Nanobody mutants against a Gp49 family protein

Target: Gp49 family protein from Pasteurellaceae (the sequence may be one domain of it): MDLLQIDKLTTEYLNRLVMKTDYIHQGMLTICTITLCNGFQVVGTSACISDKNFNEKIGEDIAYKNAFEKLWELEGYLLKQRRYEAAKGAVRLRNGNAAEVVYQSPFGKLLVIEHNGDELPAAHWHNADGSFHKDENHQIIEHELDIVAGLE
Starting nanobody, numbered sequentially along the chain: QVQLQESGGGSVQPGGSLTLSCAASGYTESIDAMGWFRQAPGKENEGVAAIASFRGTLTYADSVKGRFTISRDNAKDTVYLRMNSLKPEDTAIYYCASWMQVRGTSQIHSYWGQGTQVTVSS

Predicted structure:
């Protein structure tokens, strides 16, 4: 795991994904089920081998830990996948702003999200070739929002 | 191999206080929990208190709740047991214990120290 990316994937963040925790006890075996906010479930277990003073709460904590550790792999994969998909849509506009193509309509228009420094990005519809505006003869009217790099 | 070294035992009058400490060393994996057991003459081992590392879960025997406090210095892998309002019934050998998950399994092994004597004389 890339430690520089931990600022985006943290224990605090993962804790907020946990909606519910349930335990099943069978002797010294503890089974913990964590239910995430999206309904996905992970399971962790613990079992004391020999301890006359079996400690149920320690067993729960360890079973919880084992279930919780699975969240790192799941969310790490998701973070990587989201970055991969964003990079595939990444383009550069004539005005120098970063942007991404997030949708191509059935009619050939591109939905482009421009990161213009504002807190909320701007959304634009572009022609399929990345141009923002064309005249009646299908000639590109040069525009600051034209896609100039990254379009496949 | 895990080694546990207790210290801080001794004699005290009823109502007095003692603090036990236990330092862990010689381990290759993280310790999942640490705690204390005690054994009085002629009696079975009794769990006294424990603290788990992941969520900081605390447990106490009913007989010591409100009088004993367990804490852990995570930087040094040392656990402490502050014992207040001591009673003659607290007289026992106190053993430090640690719980460690076996890598790649859900199995938990426990390790015990040599013990330290606590005597509360009336």
């Amino acid at each position: 795991m890339d430690l520089l990316q931990i600022d985006k994937l943290t224990t605090e963040y993962l804790n907020r994904l946990v909606m519910k925790t349930d335990y099943i006890h069978q002797g010294m075996l503890t089974i913990c089920t964590i239910t995430l906010c999206n309904g996905f479930q992970v399971v962790g277990t613990s079992a004391c081998i020999s301890d006359k003073n079996f400690n149920e709460k320690i067993g729960e904590d360890i079973a919880y830990k084992n279930a919780f550790e699975k969240l790192w792999e799941l969310e790490g994969y998701l973070l990587k996948q989201r970055r991969y998909e964003a990079a595939k849509g990444a383009v550069r506009l004539r005005n120098g702003n970063a942007a991404e193509v997030v949708y191509q309509s059935p009619f050939g228009k591109l939905l482009v999200i421009e990161h213009n420094g504002d807190e909320l990005p701007a959304a634009h519809w572009h022609n399929a070739d990345g141009s923002f505006h064309k005249d009646e003869n299908h000639q590109i009217i040069e525009h600051e929002l034209d896609i100039v790099a990254g379009l496949e | 191999q895990v080694q546990l070294q207790e210290s801080g035992g001794g004699s005290v009058q009823p109502g007095g206080s003692l603090t036990l400490s236990c330092a862990a060393s010689g381990y290759t994996e993280s310790i999942d929990a640490m705690g204390w057991f005690r054994q009085a003459p002629g009696k079975e081992n009794e769990g006294v208190a424990a603290i788990a590392s992941f969520r900081g879960t605390l447990t106490y025997a009913d007989s010591v709740k409100g009088r004993f406090t367990i804490s852990r210095d995570n930087a040094k892998d040392t656990v402490y047991l502050r014992m207040n309002s001591l009673k003659p019934e607290d007289t026992a050998i106190y053993y430090c214990a640690s719980w460690m998950q076996v890598r790649g399994t859900s199995q938990i092994h426990s390790y015990w120290g040599q013990g330290t004597q606590v005597t509360v004389s009336s």

Structures and binding changes alike are computed by a model scoring predicted interfaces; nothing here is measured.

1. After A33L + S106Y, the binder is predicted to show a large loss in affinity relative to the template. In the template, Ala33 in CDR1 touches the target's Ile58, and Ser106 in CDR3 hydrogen-bonds to Thr45, packs against Thr45 and Ser46, and pairs backbone to backbone with Ala47. The mutant has no reliably modelled pose, so its new contacts can't be read. Both side chains grow considerably, and the added bulk may not fit. The template stays as it was.

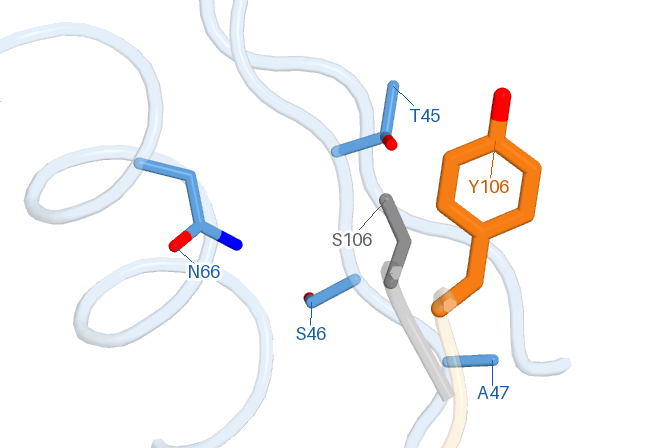
Close-up of S106Y near the target's Thr45, Ser46, Ala47 and Asn66, with the old side chain gray, the new one orange and the target's residues blue. Here and below, any dashes link polar atoms that lie close in one sampled model; the description keeps to bonds found in a majority of the models.

2. As for R55I + I108V, the binder is predicted to end up binding about as well as before. Arg55 in CDR2 forms a salt bridge with the target's Asp61 and a hydrogen bond to Tyr23; Ile55 loses both but still packs on Asp61 and Tyr64, and its backbone keeps a hydrogen bond to Asp61. Thr57 also loses its hydrogen bond to Asp61. In CDR3, Val108 keeps the backbone pairing with Ala47 and Ile49 and most of Ile108's packing. The contacts don't show what offsets the lost polar ones. Neither mutation is carried forward.

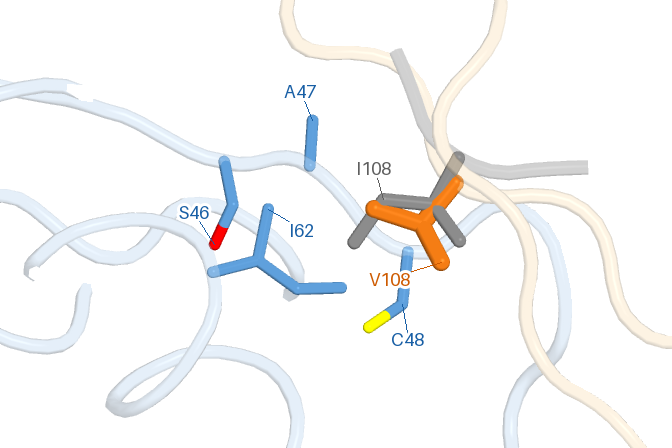
Close-up of I108V with the target's Ser46, Ala47, Cys48 and Ile62.

3. Flagging T59M + I108L: probably indistinguishable from the template in predicted affinity. Thr59 in CDR2 packs on the target's Lys57; Met59 reaches Phe54 and Ile58 of the target as well. Leu108 keeps the backbone pairing with Ala47 and Ile49 and the packing on Ala47, Cys48 and Ile62, losing only Ser46. Leucine and isoleucine are similar in size and greasiness, which may be why the swap is tolerated here. The template is unchanged.

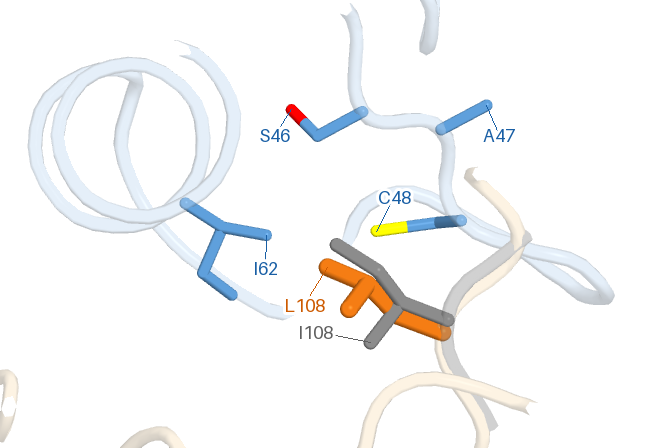
Close-up of I108L with the target's Ser46, Ala47, Cys48 and Ile62.

4. Outcome of F54Y + S106H: predicted to leave the complex with the target about as stable as before. Phe54 in CDR2 packs on Tyr64, Lys65 and Phe68, while its backbone hydrogen-bonds to Asp61. Tyr54 keeps all of that and adds a hydrogen bond to Glu69. His106 still bonds to Thr45 and pairs with Ala47, but loses the bond to Thr45's backbone. The aromatic ring at 54 survives, which probably preserves the packing. The template stays.

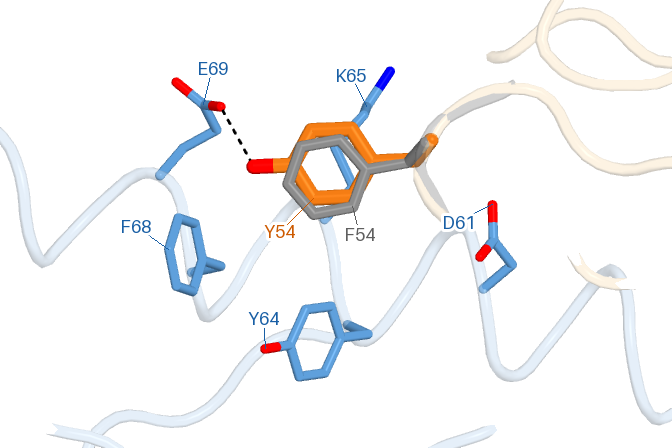
Close-up of F54Y with the target's Asp61, Tyr64, Lys65, Phe68 and Glu69.

5. Entry note: the W99Y + S106N variant of this binder is predicted to bind the target more tightly than the template. Trp99 in CDR3 has no steady target contact; Tyr99 packs on Ile58 and its side chain hydrogen-bonds to the backbone of Asn53. Asn106 keeps the bond to Thr45, the packing on Thr45 and Ser46, and the pairing with Ala47, though the bond to Thr45's backbone goes, as does Thr57's bond to Asp61. The new tyrosine contacts plausibly help, but the pair isn't separated. Both mutations enter the template.

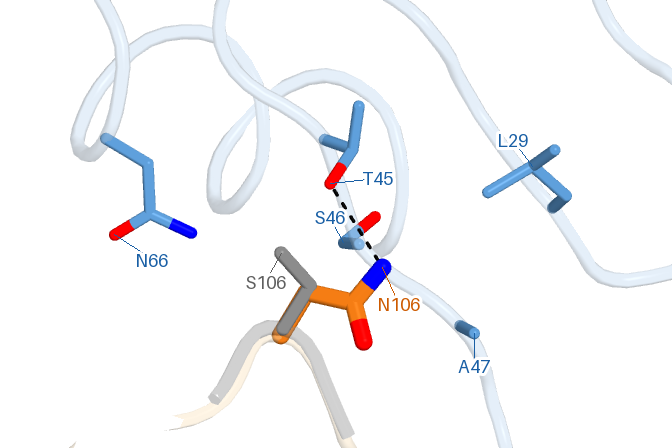
Close-up of S106N with the target's Leu29, Thr45, Ser46, Ala47 and Asn66.

6. The F54K + Y99F variant's engagement with the target likely fades, with a large predicted loss against the new template. Phe54 sits over Tyr64, Lys65 and Phe68; Tyr99 packs on Ile58 and bonds to Asn53's backbone. No dependable pose emerges for the mutant. Lys54 would put a positive charge where the template has a ring beside the target's own Lys65, a likely mismatch, while Phe99 lacks the hydroxyl needed for tyrosine's hydrogen bond. Neither mutation is kept.

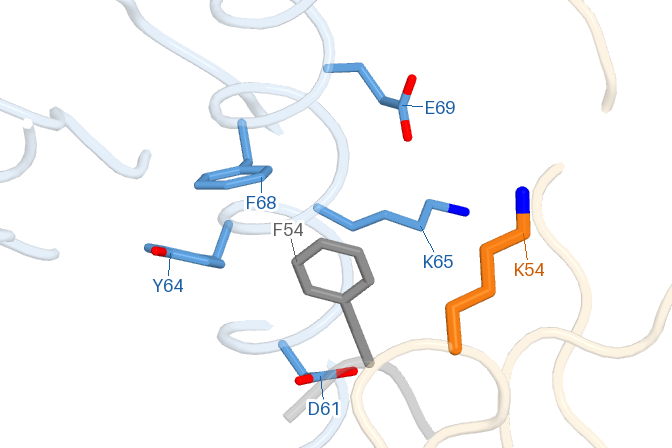
Close-up of F54K with the target's Asp61, Tyr64, Lys65, Phe68 and Glu69.

7. After R55G + I108K, the binder is predicted to show a large loss in affinity relative to the template. Arg55 now bonds to Tyr23 and to Glu60's backbone, besides its salt bridge with Asp61; Ile108 packs on Ser46, Ala47 and Ile62. The mutant's placement is too uncertain to list contacts. A charged lysine probably suits the greasy Ala47 and Ile62 poorly, and glycine has no side chain to replace arginine's contacts. The template stands.

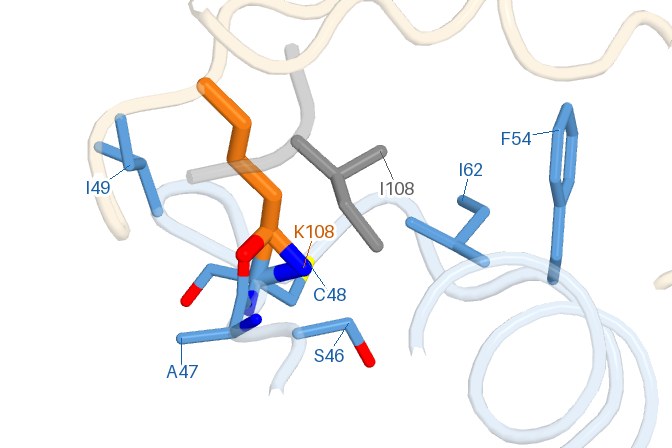
Close-up of I108K with the target's Ser46, Ala47, Cys48, Ile49, Phe54 and Ile62.

8. As for A50E + F54L, the binder is predicted to end up binding much worse. Ala50 in CDR2 makes only slight contact with Asn55 and Ile58; Glu50 packs on the target's Phe54 and Ile58. Leu54 still meets Tyr64 and Lys65, but loses Phe68 and the backbone bond to Asp61. Nearby, Arg55 loses its bonds to Glu60's backbone and, from its own backbone, to Asp61, and Thr59 loses one to Asn55. Leucine's lack of a ring may weaken the packing. The template is unchanged.

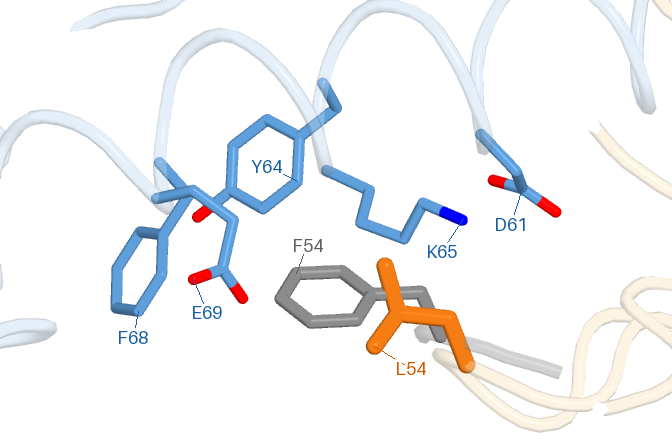
Close-up of F54L with the target's Asp61, Tyr64, Lys65, Phe68 and Glu69.

9. Flagging F54L + N106G: probably much looser than the template, by prediction. Phe54 again gives up its ring, and Asn106, which bonds to Thr45 and packs on Thr45 and Ser46, is cut back to glycine. The model settles on no trustworthy pose. Glycine cannot supply asparagine's side-chain contacts, a probable cost, though the share owed to each mutation is unknown. Neither is carried forward.

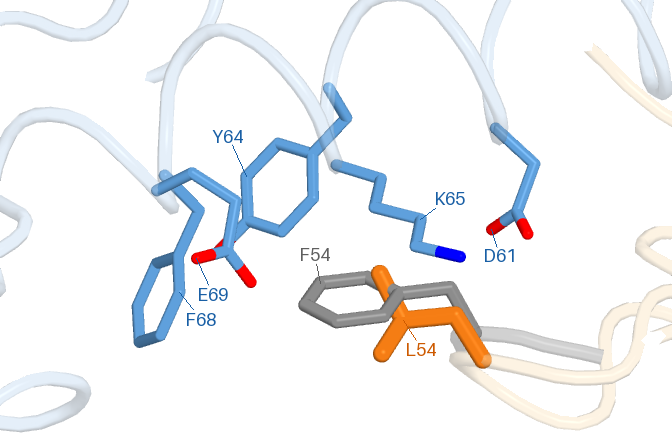
Close-up of F54L from this mutant, with the target's Asp61, Tyr64, Lys65, Phe68 and Glu69.

10. Outcome of Q101T + I108M: predicted to destabilize the complex with the target by a large margin. Gln101 in CDR3 packs on Ile62 and hydrogen-bonds to Lys65 and Asn66; Thr101 only grazes Ile62. Met108 keeps the backbone pairing with Ala47 but not with Ile49, and packs on Cys48 and Ile62 instead of Ser46, Ala47 and Ile62. Threonine is shorter than glutamine, which probably explains the lost polar contacts. The template stays.

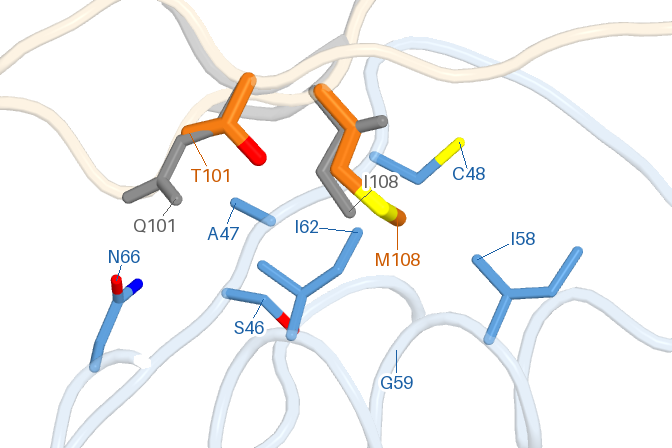
Close-up of I108M and Q101T with the target's Ser46, Ala47, Cys48, Ile58, Gly59, Ile62 and Asn66.

11. Entry note: the D32Q + F54L variant of this binder is predicted to bind the target far less tightly than the template. Asp32 in CDR1 packs on Ile62 and forms a salt bridge with Lys65, and Phe54 holds its usual aromatic packing. The mutant's pose can't be trusted. Glutamine is neutral, so it cannot keep the charge pairing with Lys65, a likely part of the loss. Both mutations are dropped.

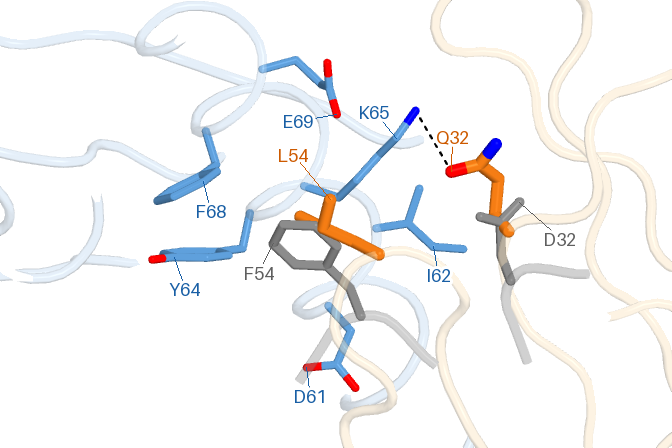
Close-up of F54L and D32Q with the target's Asp61, Ile62, Tyr64, Lys65, Phe68 and Glu69.

12. The A52Y + N106S variant's engagement with the target likely fades, again with a large predicted loss. Ala52 in CDR2 packs on Asp61; Tyr52 also covers Lys57 and Ile58. Ser106 regains the bond to Thr45's backbone but no longer packs on Thr45, and Ile108 gains contact with Ile58. Meanwhile Arg55 loses its bonds to Glu60's backbone and, from its own backbone, to Asp61, and Thr59 loses its bond to Asn55. The bulky tyrosine may disturb its CDR2 neighbors. The template stands.

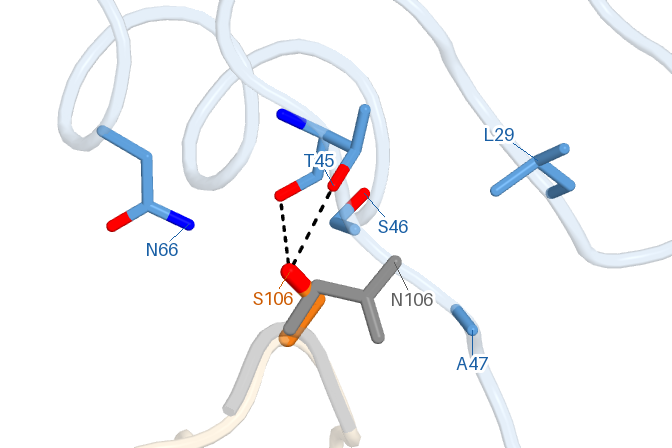
Close-up of N106S with the target's Leu29, Thr45, Ser46, Ala47 and Asn66.

13. After F54L + I108L, the binder is predicted to show a large loss in affinity relative to the template. Phe54's ring goes once more, while Ile108, packed on Ser46, Ala47 and Ile62, becomes its close relative leucine. No pose is reliable enough to compare contacts. I108L accompanied an even result in mutant 3, so the loss of the aromatic ring is the likelier problem, though the templates differ. Neither mutation is kept.

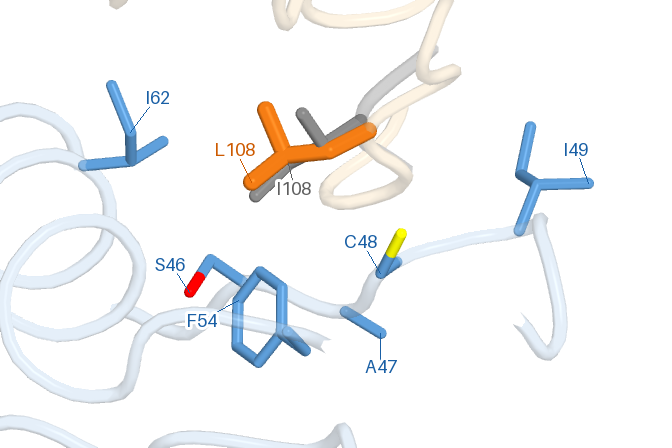
Close-up of I108L with the target's Ser46, Ala47, Cys48, Ile49, Phe54 and Ile62.

14. As for S53N + S110E, the binder is predicted to end up binding better. Ser53 in CDR2 has only slight contact with Asp61; at Asn53 the backbone hydrogen-bonds to that residue. Ser110, late in CDR3, has no steady target contact, whereas Glu110 packs on the target's Ser50. Thr59 loses its packing on Lys57. The longer glutamate probably reaches what serine cannot, but the two mutations aren't separated. Both enter the template.

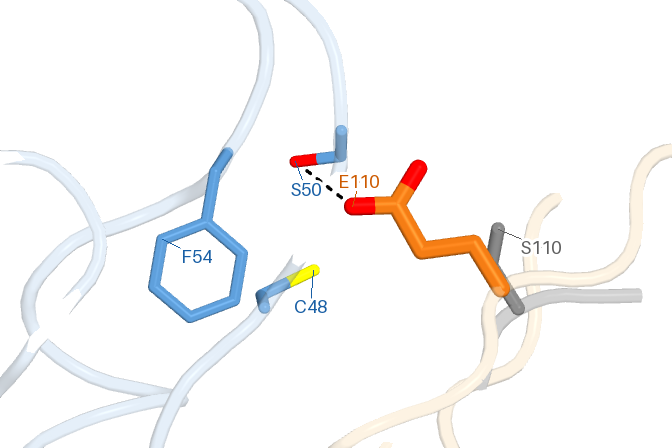
Close-up of S110E with the target's Cys48, Ser50 and Phe54.

15. Flagging A52V + N106D: probably much looser than the template, by prediction. Val52 still packs on Asp61, and Asp106 retains every contact Asn106 makes with Thr45, Ser46 and Ala47. The losses lie nearby: the backbones of Asn53 and Phe54 no longer bond to Asp61, nor does Arg55's side chain bond to Glu60's backbone. The contacts don't reveal which mutation causes this. The template is unchanged.

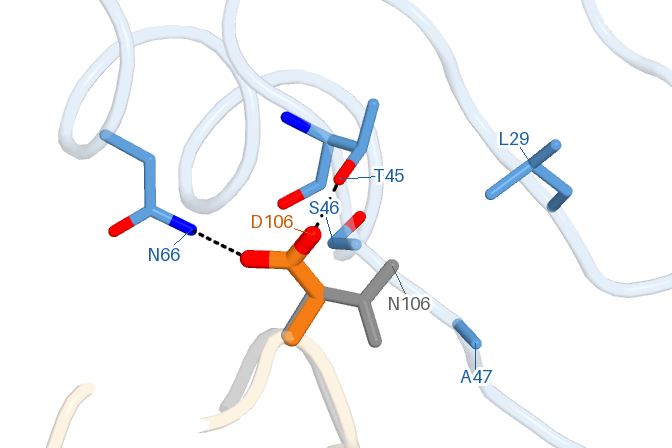
Close-up of N106D with the target's Leu29, Thr45, Ser46, Ala47 and Asn66.

The best design overall is therefore mutant 14, carrying S53N + W99Y + S106N + S110E. It is predicted to bind far better than the starting nanobody, with moderate confidence in its modelled interface.

Final nanobody: QVQLQESGGGSVQPGGSLTLSCAASGYTESIDAMGWFRQAPGKENEGVAAIANFRGTLTYADSVKGRFTISRDNAKDTVYLRMNSLKPEDTAIYYCASYMQVRGTNQIHEYWGQGTQVTVSS

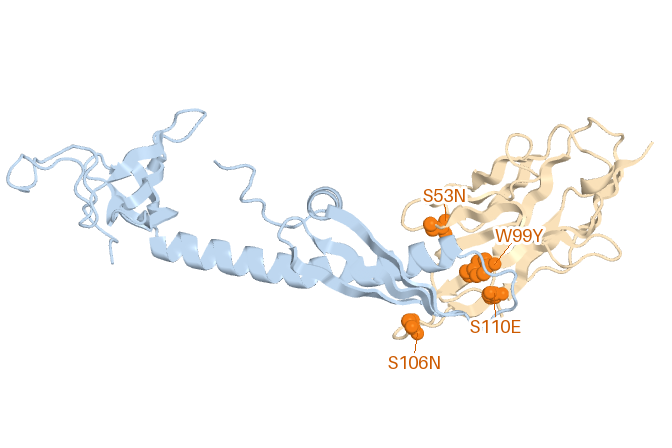
The whole final complex, with the target pale blue, the binder pale orange and the side chains that differ from the start shown as orange spheres.

What this target wants from a binder, as far as the predictions favor anything: an aromatic residue at 54, against Tyr64, Lys65 and Phe68. Tyrosine holds even there, while leucine and lysine always accompany large losses, though never alone. At 108, facing Ala47 and Ile62, a greasy branched side chain is favored; lysine and methionine appear only in much weaker mutants. Position 106 favors asparagine beside Thr45, but its gain came together with Tyr99, which meets Ile58 and Asn53. Keeping Asp32 and Gln101 near Lys65 looks prudent, as does a small alanine at 52, though every test of these was paired. Arg55 makes many polar contacts, yet isoleucine there came out even in the starting template, so its importance remains open. Asn53 and Glu110 are favored as a pair. Avoid combining bulky changes in CDR2 with changes at 106.